Researcher: The target is a bacterial YchJ-like middle NTF2-like domain-containing protein: MKDNTLCPCCSGNDYASCCLPILTDHALATTAELLMRSRYTAFVKQNTDHILRTWLAAKRPVSLNFDDHPVTWLGLVIHDTAQGGTKDNEGQVEFTATYIENGQLCSLKERSEFLKKDGLWYYDSGVCTVSTSKIERNSPCPCGSLKKFKKCCLNL

The starting design is a 66-residue minibinder: DELNREVRRKLEEFAKKYGGRPDRMLEEAGGRPFTKEEIEEILNYFVRLNPAYSSIFRRLMERLRQ

Computed backbone of the complex, before any changes:
Amino acid sequence: MKDNTLCPCCSGNDYASCCLPILTDHALATTAELLMRSRYTAFVKQNTDHILRTWLAAKRPVSLNFDDHPVTWLGLVIHDTAQGGTKDNEGQVEFTATYIENGQLCSLKERSEFLKKDGLWYYDSGVCTVSTSKIERNSPCPCGSLKKFKKCCLNL
Amino acid sequence: DELNREVRRKLEEFAKKYGGRPDRMLEEAGGRPFTKEEIEEILNYFVRLNPAYSSIFRRLMERLRQ
């Protein structure tokens, strides 16, 4: 069962003291990992301004929208970091993000590159792999609601 | 061949929808076929635009690796 007060990024901290300040003030993401966590949370909250603002300018699209069949985010696990500390100018974060898309359970694993420019961390790029598996209609929903999948996330 | 055409068609669709980097990817290639490395970069980029494109990513990446 998912606690409404916890940050979507799965840090174990409350949203209000974890990603929310960063979504309000980009400079509070003092490490690459913090920026990565805030971007995941921005995807969960569909905060396109944060996603765009924190994307390296040469790599970003002009706009984003998730109107067509948004995914249901299930969680984030950070596996590793390389550099990306408060005194570094480059960093890597390896993670798996899990979500439901088109009735399937998806795991996106990526090793993302981050750069610090003018004192702020930006997402640059990454190489990902995606694996999927089927979710049985009558099984417990992966979201943790205690409802059957067909009565919960499949119905979205 | 067929893969190159499908990737180009999708990239053109995404350039219209999102703009920015997708526009530049098309401009840099002009009319020439994408290289394998370019296709990999493009497919990885699609997922970053919207995770809902992960099924397209998996399908086309499998074809590339064959």

Where do they meet?

Modeller: The binder's first two helices meet a target loop around Arg60 to Asp68. Its third and fourth cover Trp55 and strands carrying Tyr99, Tyr123, Cys128 and Val130. All structures and binding outcomes here are model predictions, not assay measurements. Each mutant is compared with the template, the best design so far.

Researcher: Is G19L/S54N beneficial, detrimental or neutral?

Modeller: Highly detrimental, as predicted, with no reliable bound arrangement. In the template, Gly19 grazes the target's loop, while Ser54 hydrogen-bonds to target Tyr99 and lies against Val130. Either larger side chain might crowd its surroundings.

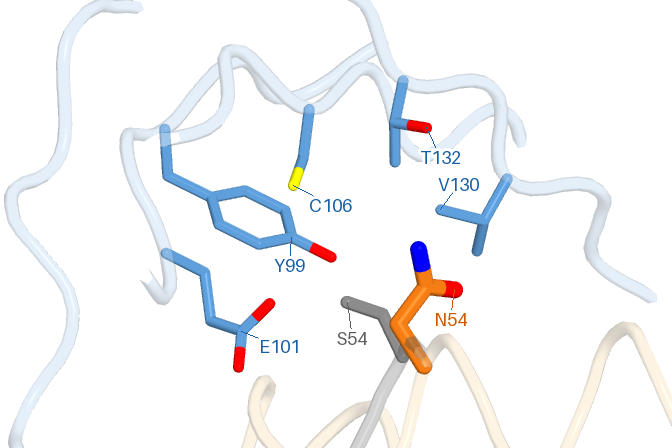
S54N overlaid on the template's pose near Tyr99 and Val130, with the old side chain gray, the new one orange and target residues blue. The close-ups each come from a single predicted structure, whose polar contacts are dashed; a bond that most other predictions lack is treated as absent in the text.

Researcher: P33S/R48A/F57H binds about as well as the template. True or false?

Modeller: False; it is predicted to bind far worse and cannot be placed confidently. Pro33 has no steady contact. Arg48 rests on target Trp55 and Tyr123 and salt-bridges Glu110, while Phe57 covers target Cys128 and Val130. Their effects cannot be separated here.

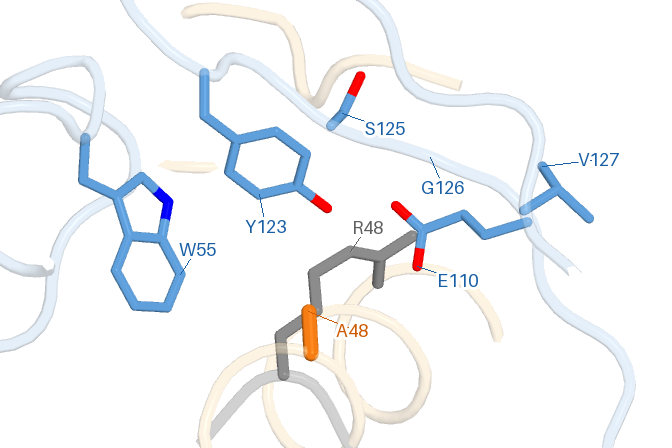
R48A overlaid on the template's pose near Trp55, Glu110 and Tyr123.

Researcher: How would you rate R21I/Y45M?

Modeller: Most likely very harmful, with no dependable pose. Arg21 lies against target Lys59, its backbone bonded to Arg60. Tyr45 meets target Trp55 and hydrogen-bonds to the Lys59 backbone, a bond methionine is poorly equipped to replace.

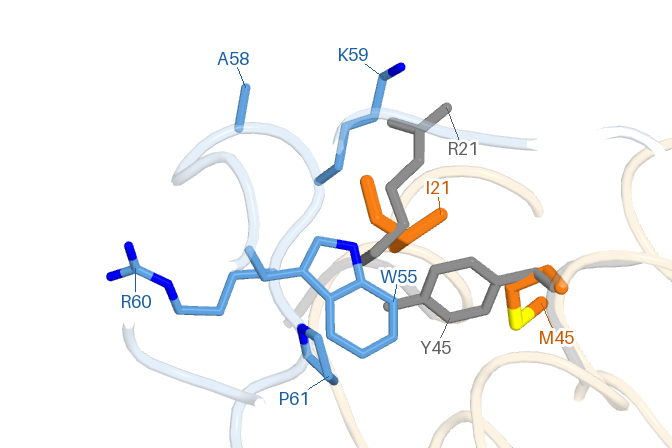
R21I/Y45M beside Trp55, Lys59 and Arg60.

Researcher: Should I expect P51Y/R58H to boost binding?

Modeller: No, expect a steep decline and an uncertain pose. Pro51 nestles against target Val71, Trp73 and Tyr99, where tyrosine may be too bulky. Histidine may also fall short of target Thr132, which Arg58 hydrogen-bonds to.

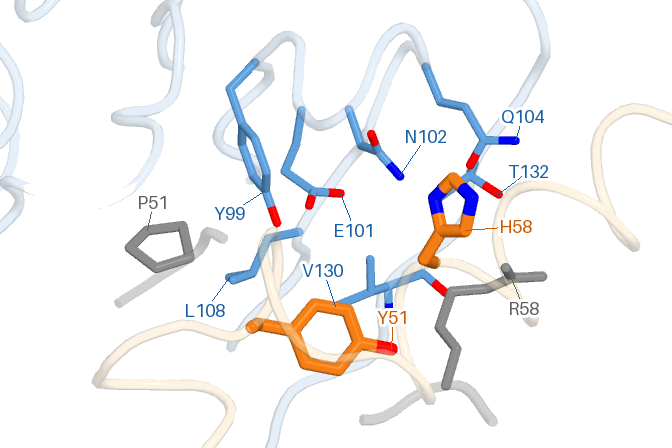
P51Y/R58H overlaid on the template's pose near Tyr99, Val130 and Thr132.

Researcher: Will K17Y/G20A engage the target more strongly?

Modeller: No, far less strongly in the prediction, which finds no convincing complex. Tyrosine cannot keep Lys17's salt bridge to target Asp68. Gly20 only skims the target, but alanine could restrict the binder's loop.

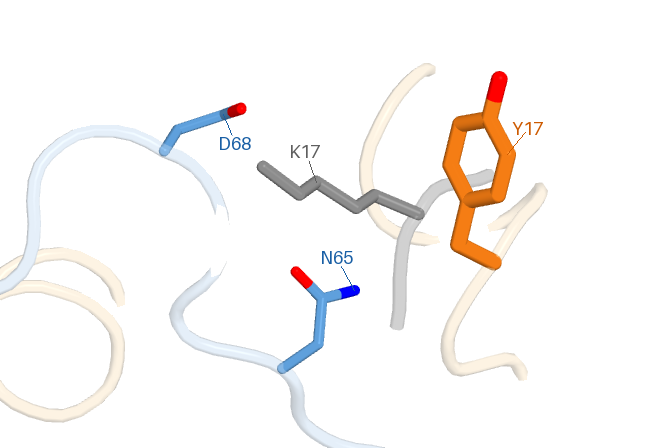
K17Y overlaid on the template's pose near Asn65 and Asp68.

Researcher: Does Y18T/Y45H reduce the binder's hold?

Modeller: Yes, the predicted hold is much reduced, and the placement is unclear. Tyr18 pairs its backbone with target Val62 and Ser63 and leans on Leu64, while Tyr45 meets target Trp55. Both replacements are smaller and may leave these nonpolar surfaces poorly covered.

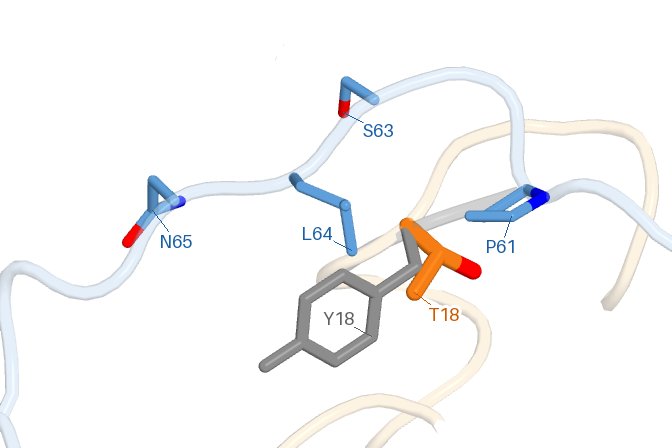
Y18T overlaid on the template's pose near Pro61, Ser63 and Leu64.

Researcher: Which label fits K17Q/R24H?

Modeller: Beneficial, by prediction, so it becomes the template. Gln17 gives up the salt bridge to target Asp68 and just brushes Ser63. His24, like the arginine before it, hardly reaches target Ala58. These contacts do not explain the gain.

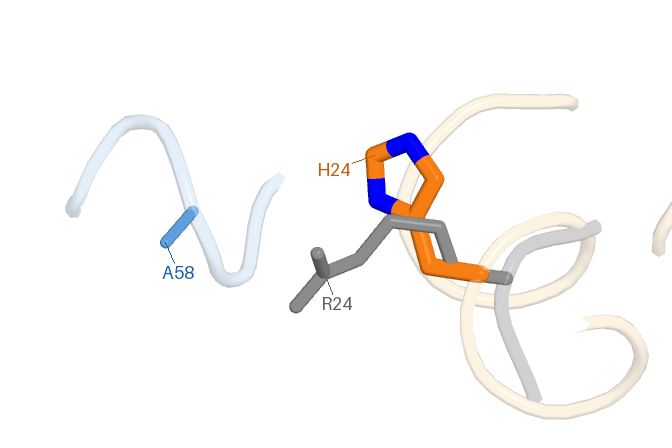
R24H beside Ala58.

Researcher: Is it true that M25W/R48S and the template bind about equally?

Modeller: No; the mutant's predicted binding is far worse. Neither residue at binder position 25 makes steady contact. Ser48 still touches target Trp55 and Tyr123 but loses arginine's salt bridge to Glu110 and hydrogen bonds to Tyr123 and the Gly126 backbone. Binder Arg21 also loses its backbone bond to Arg60. Those losses may matter, or tryptophan may disturb the binder's fold.

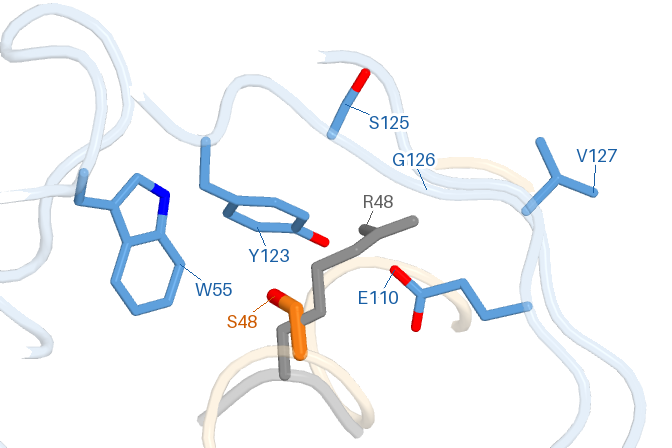
R48S beside Trp55, Glu110, Tyr123 and Gly126.

Researcher: What is your rating of R48K/A52L?

Modeller: Very harmful, most likely, with no trustworthy pose. Lysine keeps Arg48's charge but has a different hydrogen-bonding geometry. Ala52 sits against target His69 and Glu101, where leucine may not fit.

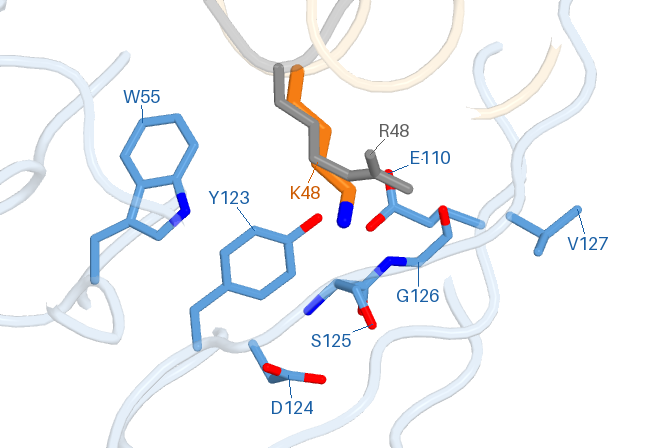
R48K overlaid on the template's pose near Trp55, Glu110 and Tyr123.

Researcher: Is a boost likely from L49P/A52V/R58M?

Modeller: No, expect a large drop and no settled pose. Leu49 rests on target Pro61, and proline could distort the binder's third helix. Valine adds bulk beside target His69, and methionine removes Arg58's charge near Val130 and Thr132.

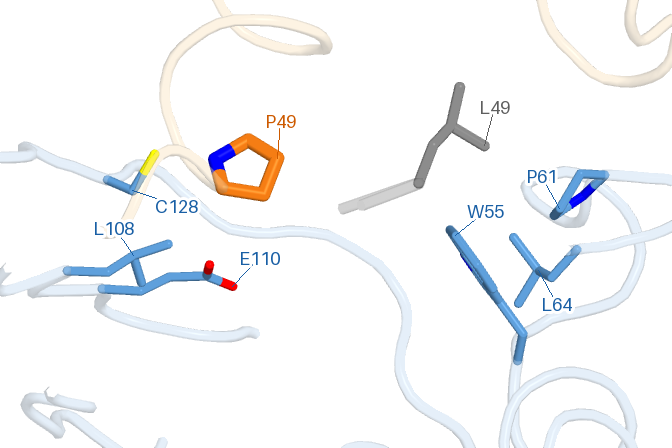
L49P overlaid on the template's pose near Trp55, Pro61 and Leu64.

Researcher: Will Q17K/R21Y/F57H strengthen engagement?

Modeller: Yes, it is predicted to engage more strongly and becomes the template. Lys17 restores the salt bridge to target Asp68. Tyr21 keeps arginine's contacts with target Lys59 and Arg60, perhaps helped by having no positive charge beside them. His57 covers Cys128 and Val130 as phenylalanine does. Binder Asn44 now packs against Cys128, while Arg58 slips off Val130 and Thr132. No single replacement can take the credit.

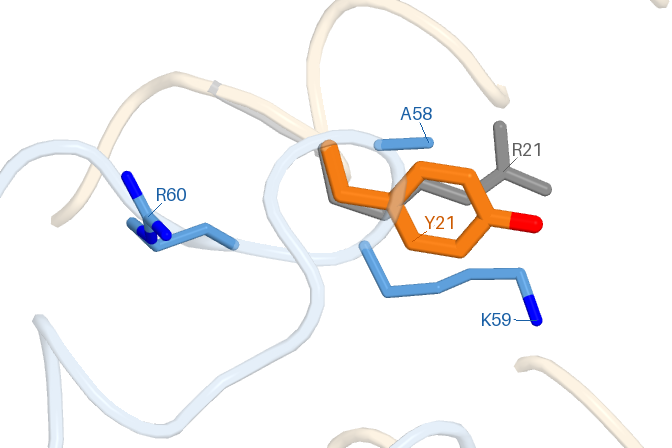
R21Y beside Ala58, Lys59 and Arg60.

Researcher: Does G20S/N50H loosen the hold?

Modeller: Yes, the modelled hold is weaker. His50 keeps asparagine's contact with target Phe66 and adds His69, while Ser20 remains peripheral. Binder Tyr18 and Tyr45 gain packing, but the backbone bonds from Tyr18 to target Ser63 and from Tyr21 to Arg60 disappear. That pairing may matter more than extra contact.

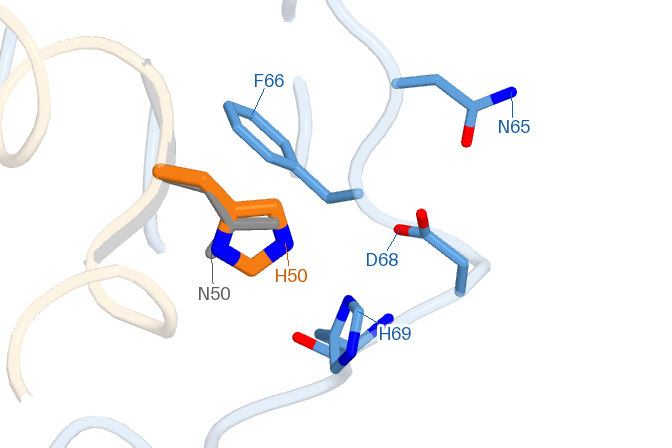
N50H beside Phe66 and His69.

Researcher: How would you label I42A/R48A?

Modeller: Beneficial in the prediction, and it is the new template. Neither residue at binder position 42 contacts the target steadily. Ala48 loses the salt bridge to target Glu110 but still meets Trp55 and Tyr123. Binder Asn44 shifts its packing from Cys128 to Gly126, and Arg58 regains Val130 as His57 leaves it. The source of the gain is unclear, but Arg48 is dispensable here. R48A and F57H both appear in the earlier poor mutant with P33S, so context seems to matter.

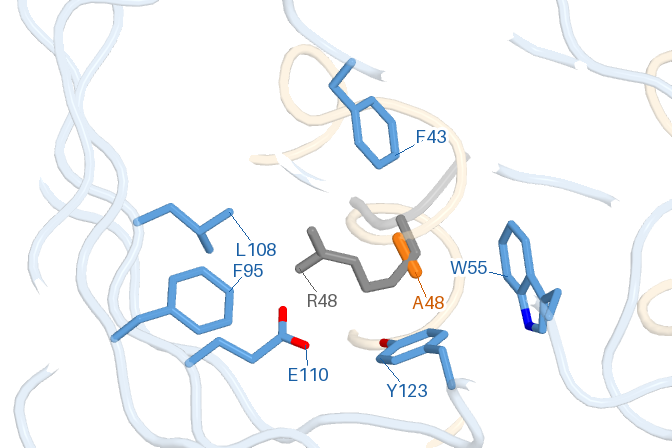
R48A beside Trp55, Glu110 and Tyr123.

Researcher: True or false: Y18F/G19T/Y21I binds about like the template?

Modeller: False; it is expected to bind far worse. Thr19 packs against target Val62 and binder Asn50 gains a bond to the Asn65 backbone. However, Phe18 and Ile21 only graze the target's loop, losing the backbone bonds to Arg60, Val62 and Ser63, and Arg58 leaves Val130. Since side chains do not make those bonds, the binder's backbone has probably shifted.

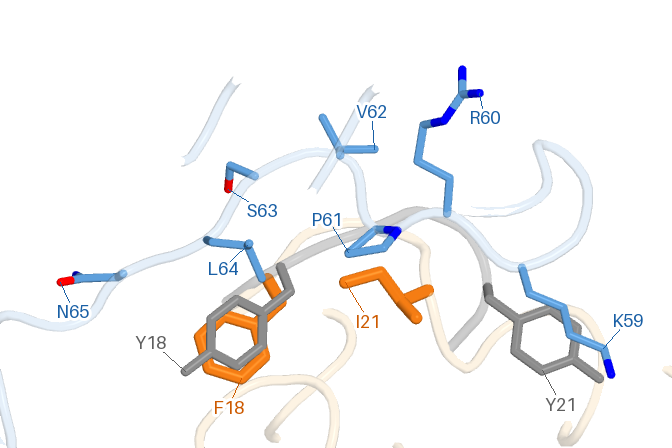
Y18F/Y21I along the loop from Lys59 to Asn65.

Researcher: How does V47L/R58N rate?

Modeller: Neutral, most likely, so the template stays. Leu47 keeps valine's contacts with target Leu108 and Cys128 and adds Val130. Asn58 retains the packing and hydrogen bond at Val130 but not the bond to Thr132, and binder Ser54 loses its bond to Tyr99. Gains and losses may cancel.

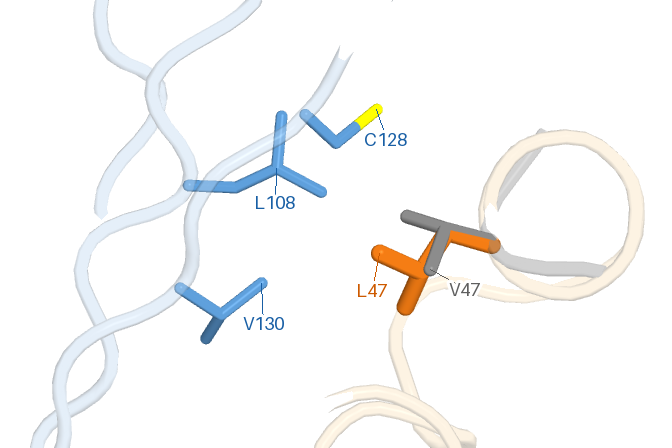
V47L beside Leu108, Cys128 and Val130.

Researcher: Should I expect better binding from Y18D/Y45H/V47I?

Modeller: No, expect a severe decline, with no credible pose. Aspartate puts a charge where Tyr18 meets target Leu64, and histidine may not span Trp55 and the Lys59 backbone as Tyr45 does. Isoleucine, beside target Leu108 and Cys128, is the mildest change chemically.

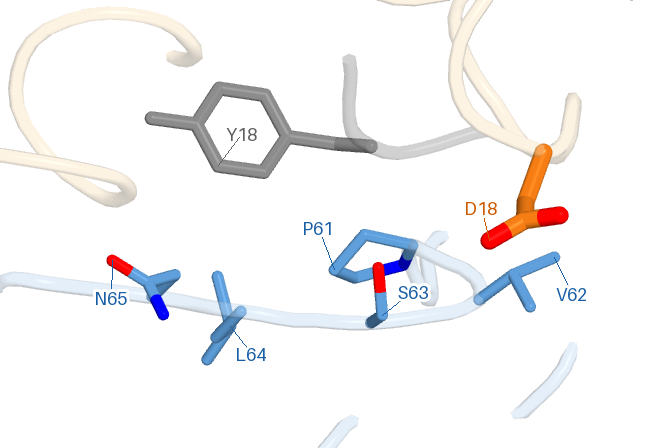
Y18D overlaid on the template's pose near Val62, Ser63 and Leu64.

Researcher: Which design is best overall?

Modeller: The one carrying R21Y/R24H/I42A/R48A/F57H, with a confident interface and predicted binding far better than the start: DELNREVRRKLEEFAKKYGGYPDHMLEEAGGRPFTKEEIEEALNYFVALNPAYSSIHRRLMERLRQ

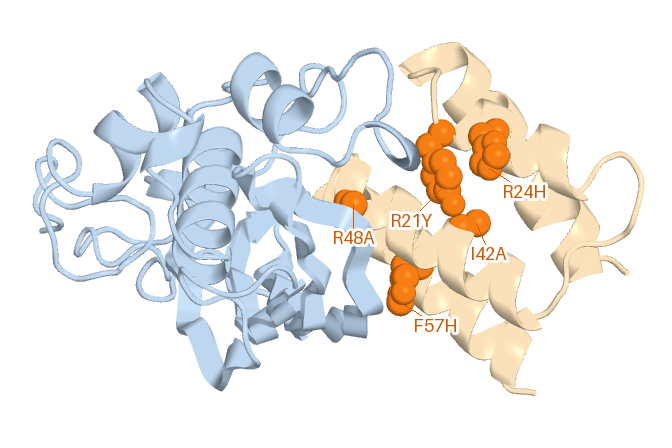
The final complex, with the target pale blue, the binder pale orange and side chains that differ from the start as orange spheres.

Researcher: What does this target want from a binder?

Modeller: The predictions favor backbone pairing with target Arg60, Val62 and Ser63, supplied by binder Tyr18 and Tyr21 with two glycines between them. They favor Tyr45 against target Trp55, Leu49 against Pro61, and compact Pro51, Ala52 and Ser54 around His69 and Tyr99. Along the target strand from Gly126 to Thr132, binder Asn44, His57 and Arg58 provide hydrogen bonds, with valine or leucine at position 47 supplying nonpolar packing.

Neither salt bridge appears essential: improved designs carry lysine or glutamine at binder position 17, and arginine or alanine at 48. The predictions argue against replacing Tyr18 or Tyr45, enlarging the glycines or the compact residues, and putting proline in the third helix. Every mutant combines replacements, so these preferences for individual positions remain inferences.